# Designing a minibinder against a CENP-V/GFA domain protein

One target lysine did double duty at this site, offering a surface for hydrophobic packing and a charge for a salt bridge. It belonged to a CENP-V/GFA domain-containing protein from Pseudomonadota, paired here with a 91-residue minibinder.

Target sequence: MRGSCLCSRVKYRISGSPRSIVGCHCNQCRKASGHYVAATQVLKSFVELQGIENVTWFQSSETAERGFCKTCGSQLFWRRHGSDYISVMAGTIDGNTGLKMDRQLYPETKGDYYQLPEGELVDQSSLQDQSPDT

Starting binder: GSGMRETIADYEALELIEKHLGPEAAEAAFELSFDDEVAERLGLTPAERRRILLAALREAGDPDAERYIERMEAQLEEDEEEDERERRRSQ

Predicted starting complex, target first:
Amino acid sequence: MRGSCLCSRVKYRISGSPRSIVGCHCNQCRKASGHYVAATQVLKSFVELQGIENVTWFQSSETAERGFCKTCGSQLFWRRHGSDYISVMAGTIDGNTGLKMDRQLYPETKGDYYQLPEGELVDQSSLQDQSPDT
Amino acid sequence: GSGMRETIADYEALELIEKHLGPEAAEAAFELSFDDEVAERLGLTPAERRRILLAALREAGDPDAERYIERMEAQLEEDEEEDERERRRSQ
């Protein structure tokens, strides 16, 4: 499974089996994407990367960062400090993914201009004091 | 060509080394551990390259590296066992 940012200065190859795609409709994900985030997740050791110098990491919370291409702005990654896993923006994967979106996080803060995609709904009350991975 | 490439895990290990030990230490760790041309020139075995990276990560002392260190320790044991078997075959 391969992917890139829009300008192709950042390219990656995933050698493992990624998780199903998760939608996240929280306010941070809305601001970061301009809509909502759709992401898969995989072990960091399974993601080979070219063009690391073109990735900027923005610390979006005390424990997490969002990676984007500094040239074209494509949102690529989300990572939690200390985790072995990295989330990859599904739209940056080349061609057909073979993955299914099956969960929607923070449906209560989704934009008003679209209907929620299919999948299990996980709202903030279900997460209590834990922030889920995207 | 496009031989082996560093993973996101490898780049995060180097980020932690740079954070605590500075950019020169991170550059040295990168060259000795991940640059195959440097390793060939210096005659470094895979186990020696892993030991160098592991020593740098332990010196940095960041708990965010704990899972990566555990994986490197397991791989180091395998590399050392293979190196020892190879020495015996060449005697």
């Amino acid at each position: 499974m391969r992917g890139s940012c829009l300008c192709s200065r950042v390219k990656y190859r995933i050698s493992g089996s990624p998780r199903s795609i998760v939608g996240c409709h929280c306010n941070q994900c809305r601001k970061a994407s301009g809509h909502y985030v759709a992401a898969t997740q995989v072990l960091k050791s399974f993601v080979e990367l070219q063009g690391i110098e073109n990735v900027t990491w923005f610390q979006s919370s005390e424990t997490a960062e969002r990676g984007f291409c500094k040239t074209c702005g494509s949102q690529l990654f989300w990572r939690r400090h200390g985790s072995d896993y990295i989330s990859v923006m599904a739209g940056t994967i080349d061609g057909n993914t073979g993955l299914k979106m099956d969960r929607q996080l923070y449906p209560e803060t989704k934009g008003d201009y679209y209907q929620l995609p299919e999948g299990e709904l996980v709202d903030q009350s279900s997460l209590q004091d834990q922030s889920p991975d995207t | 060509g496009s031989g082996m490439r560093e993973t996101i895990a490898d780049y995060e290990a180097l980020e932690l080394i740079e954070k605590h030990l500075g950019p020169e230490a991170a550059e040295a760790a990168f060259e000795l551990s991940f640059d195959d041309e440097v390793a060939e020139r210096l005659g470094l075995t895979p186990a020696e390259r892993r030991r160098i990276l592991l020593a740098a990560l332990r010196e940095a002392g960041d708990p965010d590296a704990e899972r990566y260190i555990e994986r490197m320790e397991a791989q180091l044991e395998e590399d050392e066992e293979e190196d020892e078997r190879e020495r015996r075959r060449s005697q």

That lysine, K44, met I8, A9 and E12 on the binder's first helix. The preceding binder loop ran beside a target strand, while helix 5 reached target D84. All structures and effects on binding described here were computed predictions, not measurements.

## Mutant 1: E12M, E15S, R67K

Binder E12 formed salt bridges with target K44 and R79, E15 with R79, and R67 with D84. According to the prediction, this mutant bound far worse than the start. It had no reliable placement, plausibly because two acids facing a basic patch were gone, though R67K may have contributed.

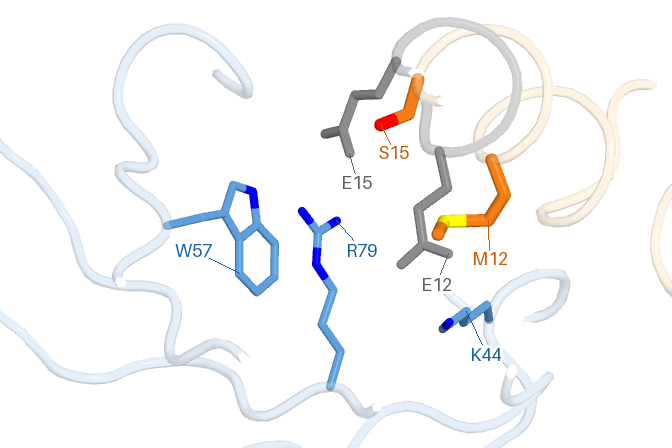
E12M and E15S overlaid on the earlier pose, with old side chains gray, new ones orange and target K44, W57 and R79 blue. Each close-up shows one of several predicted models, with close polar atoms joined by dashes; the text follows the consensus of the predictions, so the two can differ.

## Mutant 2: E15H, D64T, R71H

Binder E15 paired with target R79, loop residue D64 lay against target H81 and G82, and R71 paired with target D84. The modelled interaction lost strength against the start. The binding geometry became uncertain; histidine, usually neutral, may have replaced the charged groups poorly.

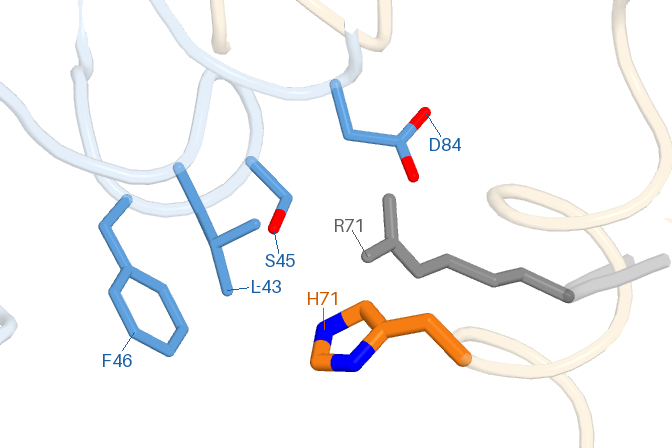
R71H beside target L43, S45, F46 and D84.

## Mutant 3: R5Q, E6D, Y11F

Binder R5 grazed target E48, E6 shared a backbone hydrogen bond with L49, and Y11 rested on I52. These swaps, placed in the starting design, shifted predicted binding very unfavorably. No dependable pose emerged, so contacts could not explain the cost of these mostly conservative changes.

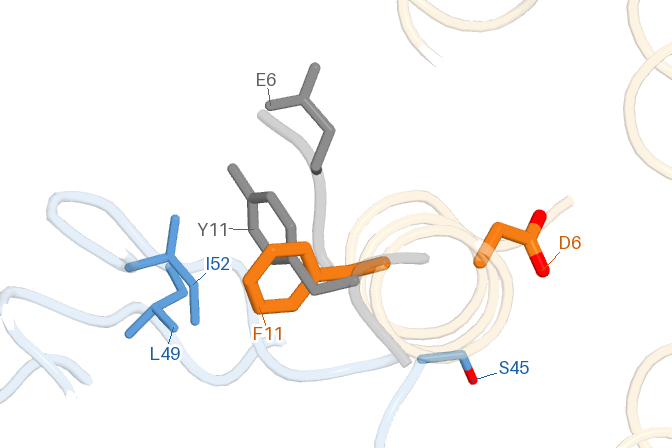
Y11F and E6D overlaid on the earlier pose, near target S45, L49 and I52.

## Mutant 4: A9S, R67S, R71L

Binder A9 sat against target K44 and S45, and both arginines paired with target D84. The mutant was predicted to bind far worse than the start and could not be placed with confidence. Removing both positive partners of D84 was one possible cause, inseparable here from the polar swap at position 9.

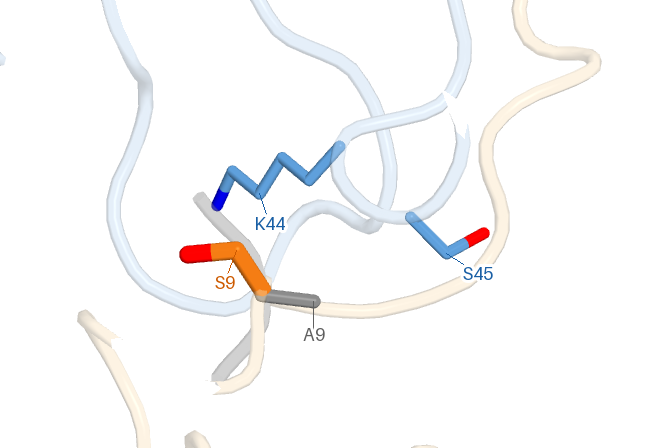
A9S overlaid on the earlier pose, beside target K44 and S45.

## Mutant 5: M4Q, E6W, R71V

Binder M4 had no lasting contact, E6 held target L49 through its backbone, and R71 paired with target D84. The computed interaction gained strength over the start, making this the best design so far.

W6 kept the backbone bond, and V71 settled on target S45. Binder R5 gained a salt bridge to target E48, although close to the target's like-charged R13. Binder T7 also reached E48, while E12 stopped packing against target R79. The new contacts may have outweighed the losses, but no swap was tested alone.

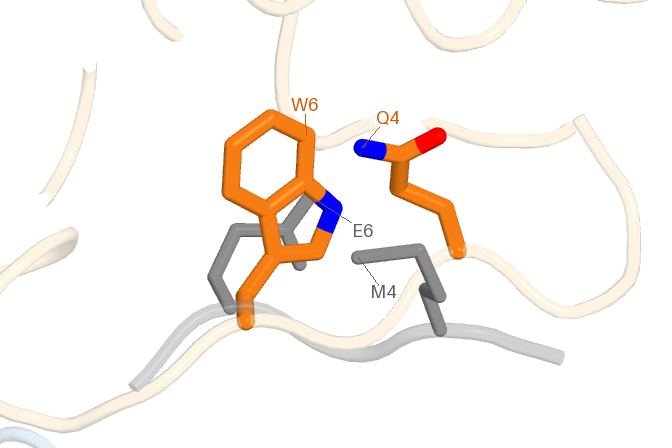
E6W and M4Q, with no target residue near enough to draw.

## Mutant 6: I8M, F30M

Binder I8 nestled among target K44, V47, L49, F77 and I86, while F30 on helix 2 brushed target I52. In the best design so far, these swaps shifted predicted binding unfavorably. M8 reached target W57 but lost its packing on V47, and binder Y11 lost a hydrogen bond to the L49 backbone. Flexible methionine may have fitted this hydrophobic pocket less snugly than branched isoleucine.

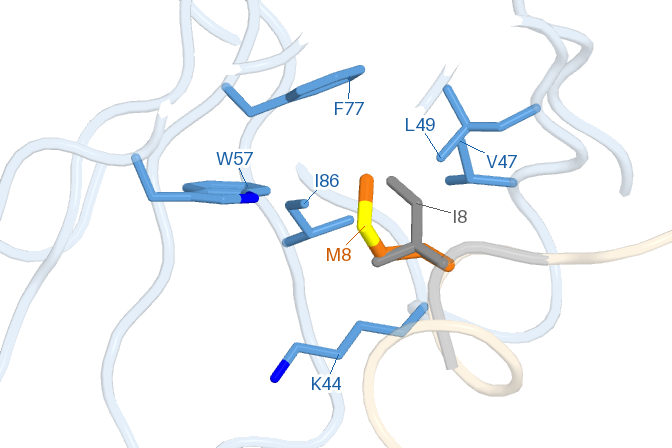
I8M among target K44, V47, L49, W57, F77 and I86.

## Mutant 7: I8L, R67I

Binder I8 filled that pocket, while R67 paired with target D84 and hydrogen-bonded to the backbone of target G82. According to the prediction, the mutant bound far worse than the best design so far. Its pose was unreliable. Isoleucine could not supply arginine's polar bonds, and leucine's different branching may also have mattered.

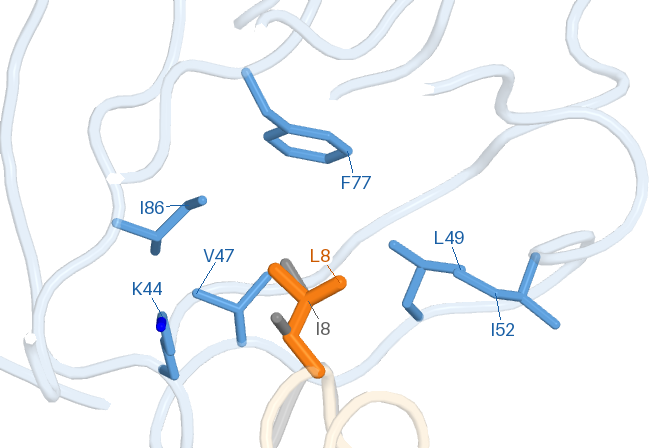
I8L among target K44, V47, L49, I52, F77 and I86.

## Mutant 8: R5S, A9Y, R67H

Binder R5 paired with target E48, A9 touched K44 and S45, and R67 held G82 and D84. The modelled interaction weakened greatly against the best design so far. Y9 and H67 both hydrogen-bonded to D84, but the arginines' salt bridges vanished, and binder T7 and I8 lost some packing. The new bonds apparently could not repay those losses.

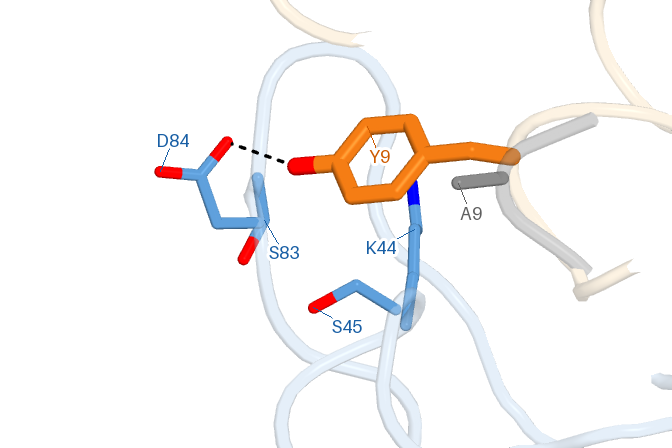
A9Y beside target K44, S45, S83 and D84.

## Mutant 9: I17V, E27R

Neither I17 on the binder's helix 1 nor E27 on helix 2 touched the target consistently. These swaps shifted predicted binding favorably and were carried forward. The new residues made no stable contact either, so the interface did not explain the gain.

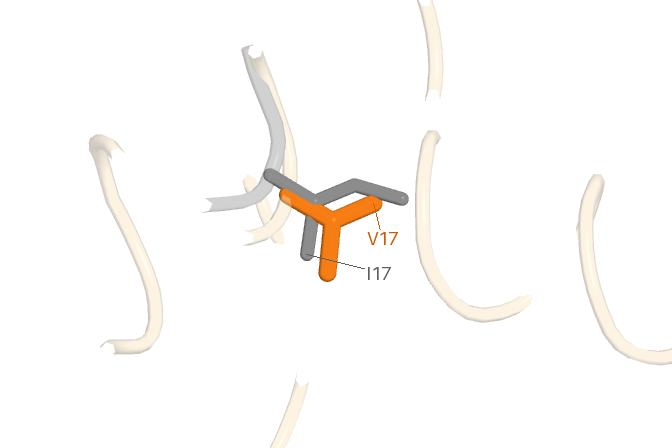
I17V, with no target residue close enough to show.

## Mutant 10: A9V, E12K, E15T

Binder A9 lay against target K44 and S45, E12 paired with K44 and R79, and E15 with R79. The mutant was predicted to bind far worse than the best design so far, and its placement was uncertain. Both acids were gone, as in mutant 1, and K12 probably added repulsion from the basic patch.

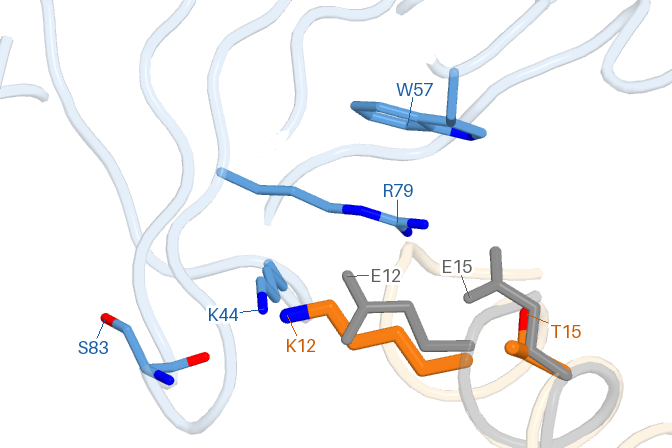
E12K and E15T overlaid on the earlier pose, near target K44, W57, R79 and S83.

## Mutant 11: F30K, P46F, E59Q

Binder F30 skimmed target I52, while P46 and E59 on helix 4 had no persistent contact. The computed interaction gained strength, and this became the best design so far. None of the new residues engaged the target steadily. Binder R67 picked up packing on target D84, suggesting an indirect effect of unclear origin.

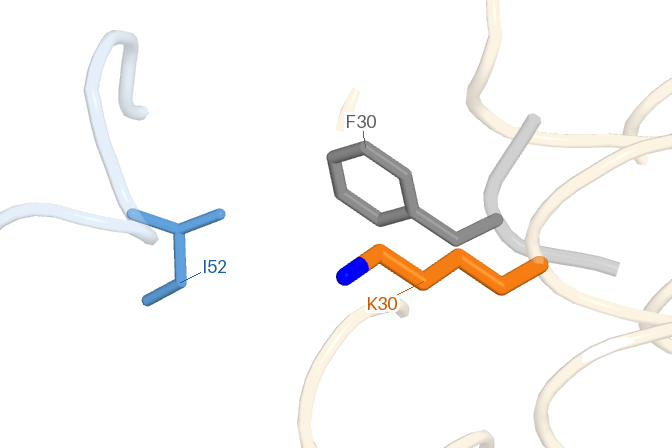
F30K near target I52.

## Mutant 12: T7V, I8L

Binder T7 lay along target S45, V47 and E48, beside I8 in its pocket. Placed in the best design so far, the swaps sharply reduced predicted binding. V7 lost target E48, and L8 kept its backbone bond but no longer packed against target V47, L49 or F77. Together with mutants 6 and 7, this suggested a pocket sensitive to shape, although position 8 never changed alone.

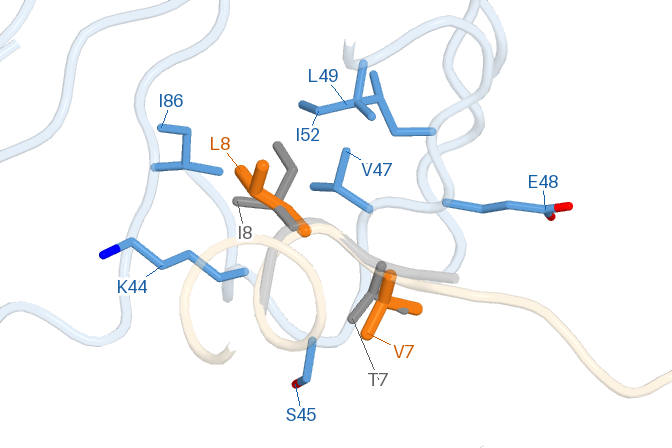
I8L and T7V among target K44, S45, V47, E48, L49, I52 and I86.

## Mutant 13: Q4V, W6M, R67P

Binder Q4 now touched target Q50 and, like W6, hydrogen-bonded to the target's L49 backbone; R67 held target G82 and D84. According to the prediction, this mutant bound far worse than the best design so far. M6 preserved the backbone bond, but V4 disengaged and P67 only grazed D84. Proline removed a salt bridge and may also have distorted helix 5.

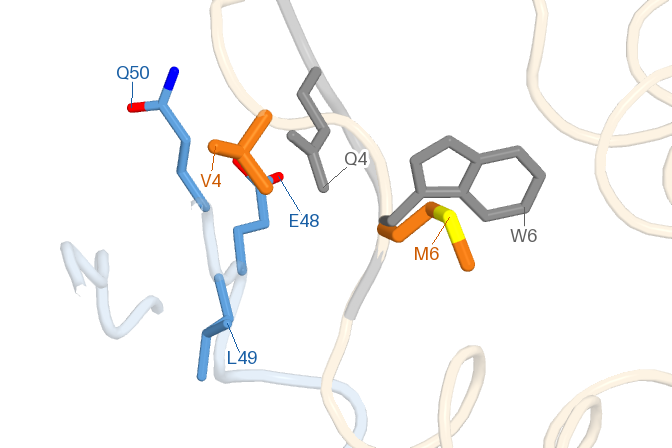
W6M and Q4V beside target E48, L49 and Q50.

## Mutant 14: Q4V, W6E, V71Y

Binder Q4 and W6 bonded to target L49, Q4 also touched Q50, and V71 rested on S45. The modelled interaction lost much strength against the best design so far. E6 and Y71 kept their predecessors' contacts, but V4 merely brushed target E48, and binder Y11 lost its bond to L49. Weaker hydrogen bonding along the strand was a plausible cause, though tyrosine's bulk could have contributed.

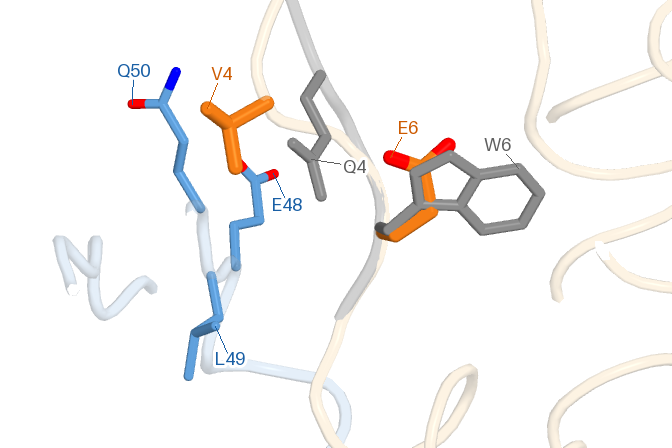
W6E and Q4V beside target E48, L49 and Q50.

## Mutant 15: A9V, V71M

Binder A9 touched target K44 and S45, and V71 touched S45. These swaps left predicted binding about where it was and were not kept. V9 retained alanine's contacts, M71 only skimmed target D84, and binder I8 lost target F77. Valine seemed tolerable at position 9, pointing to the acid swaps as the trouble in mutant 10.

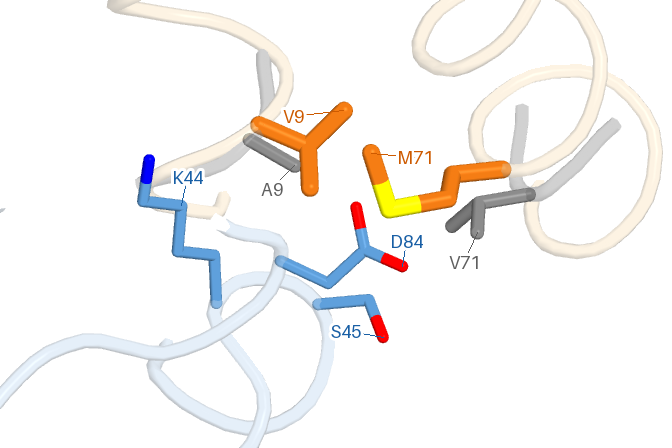
A9V and V71M near target K44, S45 and D84.

## Mutant 16: Y68L, V71L

On binder helix 5, Y68 lightly touched target K44 and S83, and V71 rested on S45. The mutant was predicted to bind better than the best design so far and replaced it.

L68 made no lasting contact, but L71 spread across target L43, K44, S45 and D84, and binder Q75 reached S45. Leucine's longer reach probably helped, even as binder E15 neared the target's like-charged E65. Mutant 4 had also carried L71, but without A9 or R67, so any benefit likely depended on context.

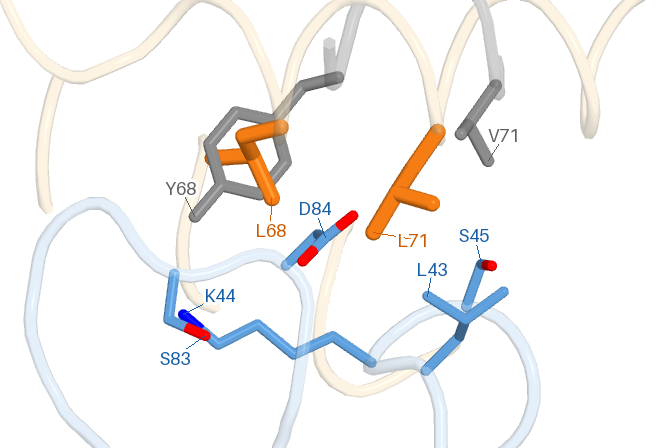
V71L and Y68L beside target L43, K44, S45, S83 and D84.

## Mutant 17: A9M, E12D, L71F

Binder A9 touched target K44 and S45, with a backbone hydrogen bond to K44. E12 paired with target K44 and R79, and L71 covered its broad patch. The computed interaction weakened greatly against the best design so far.

The pose moved. D12 kept both salt bridges, but M9 lost the backbone bond, F71 retained only target S45, and binder Y11, R67 and Q75 each lost contacts. The larger side chains may have pushed the helices out of position.

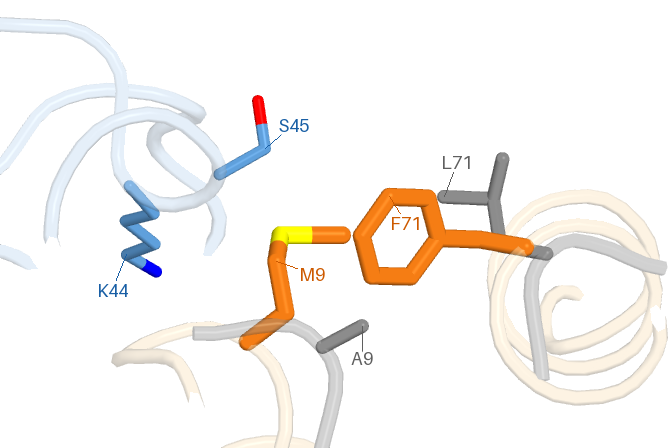
L71F and A9M near target K44 and S45, with the old binder overlaid on the new pose.

## The final design

Mutant 16 was the best overall, with a confidently modelled interface and far better predicted binding than the start. It carried M4Q, E6W, I17V, E27R, F30K, P46F, E59Q, Y68L and R71L.

Final binder: GSGQRWTIADYEALELVEKHLGPEAARAAKELSFDDEVAERLGLTFAERRRILLAALRQAGDPDAERLIELMEAQLEEDEEEDERERRRSQ

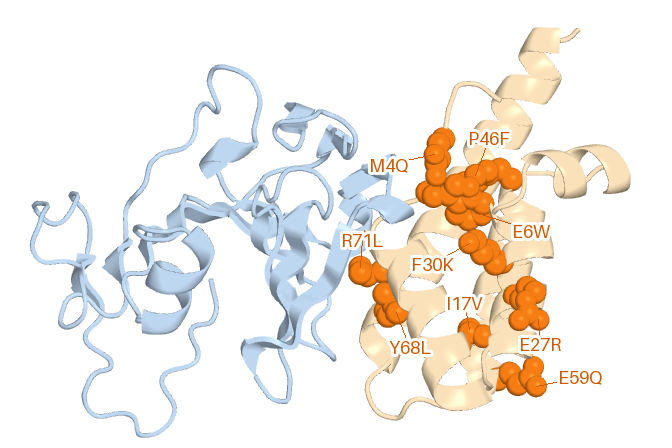
The final complex, with the target pale blue, the binder pale orange and side chains changed from the start as orange spheres.

## What this target wants

The predictions favored isoleucine at binder position 8, seated among target K44, V47, L49, F77 and I86. Around it, the backbones of binder residues 6, 8 and 9 bonded to target L49, V47 and K44, supported by T7's packing and Y11's hydrogen bond. Glutamine at 4 and a small residue at 9 accompanied the better designs.

They also favored acids at binder positions 12 and 15 for the target's K44 and R79 patch, arginine at 67 for target D84, and a medium aliphatic residue, preferably leucine, at 71.

The changes to avoid were removing those acids, replacing I8 or R67, and adding large side chains at 9 or aromatics at 71. Because swaps always came in groups, each of these preferences remained an inference.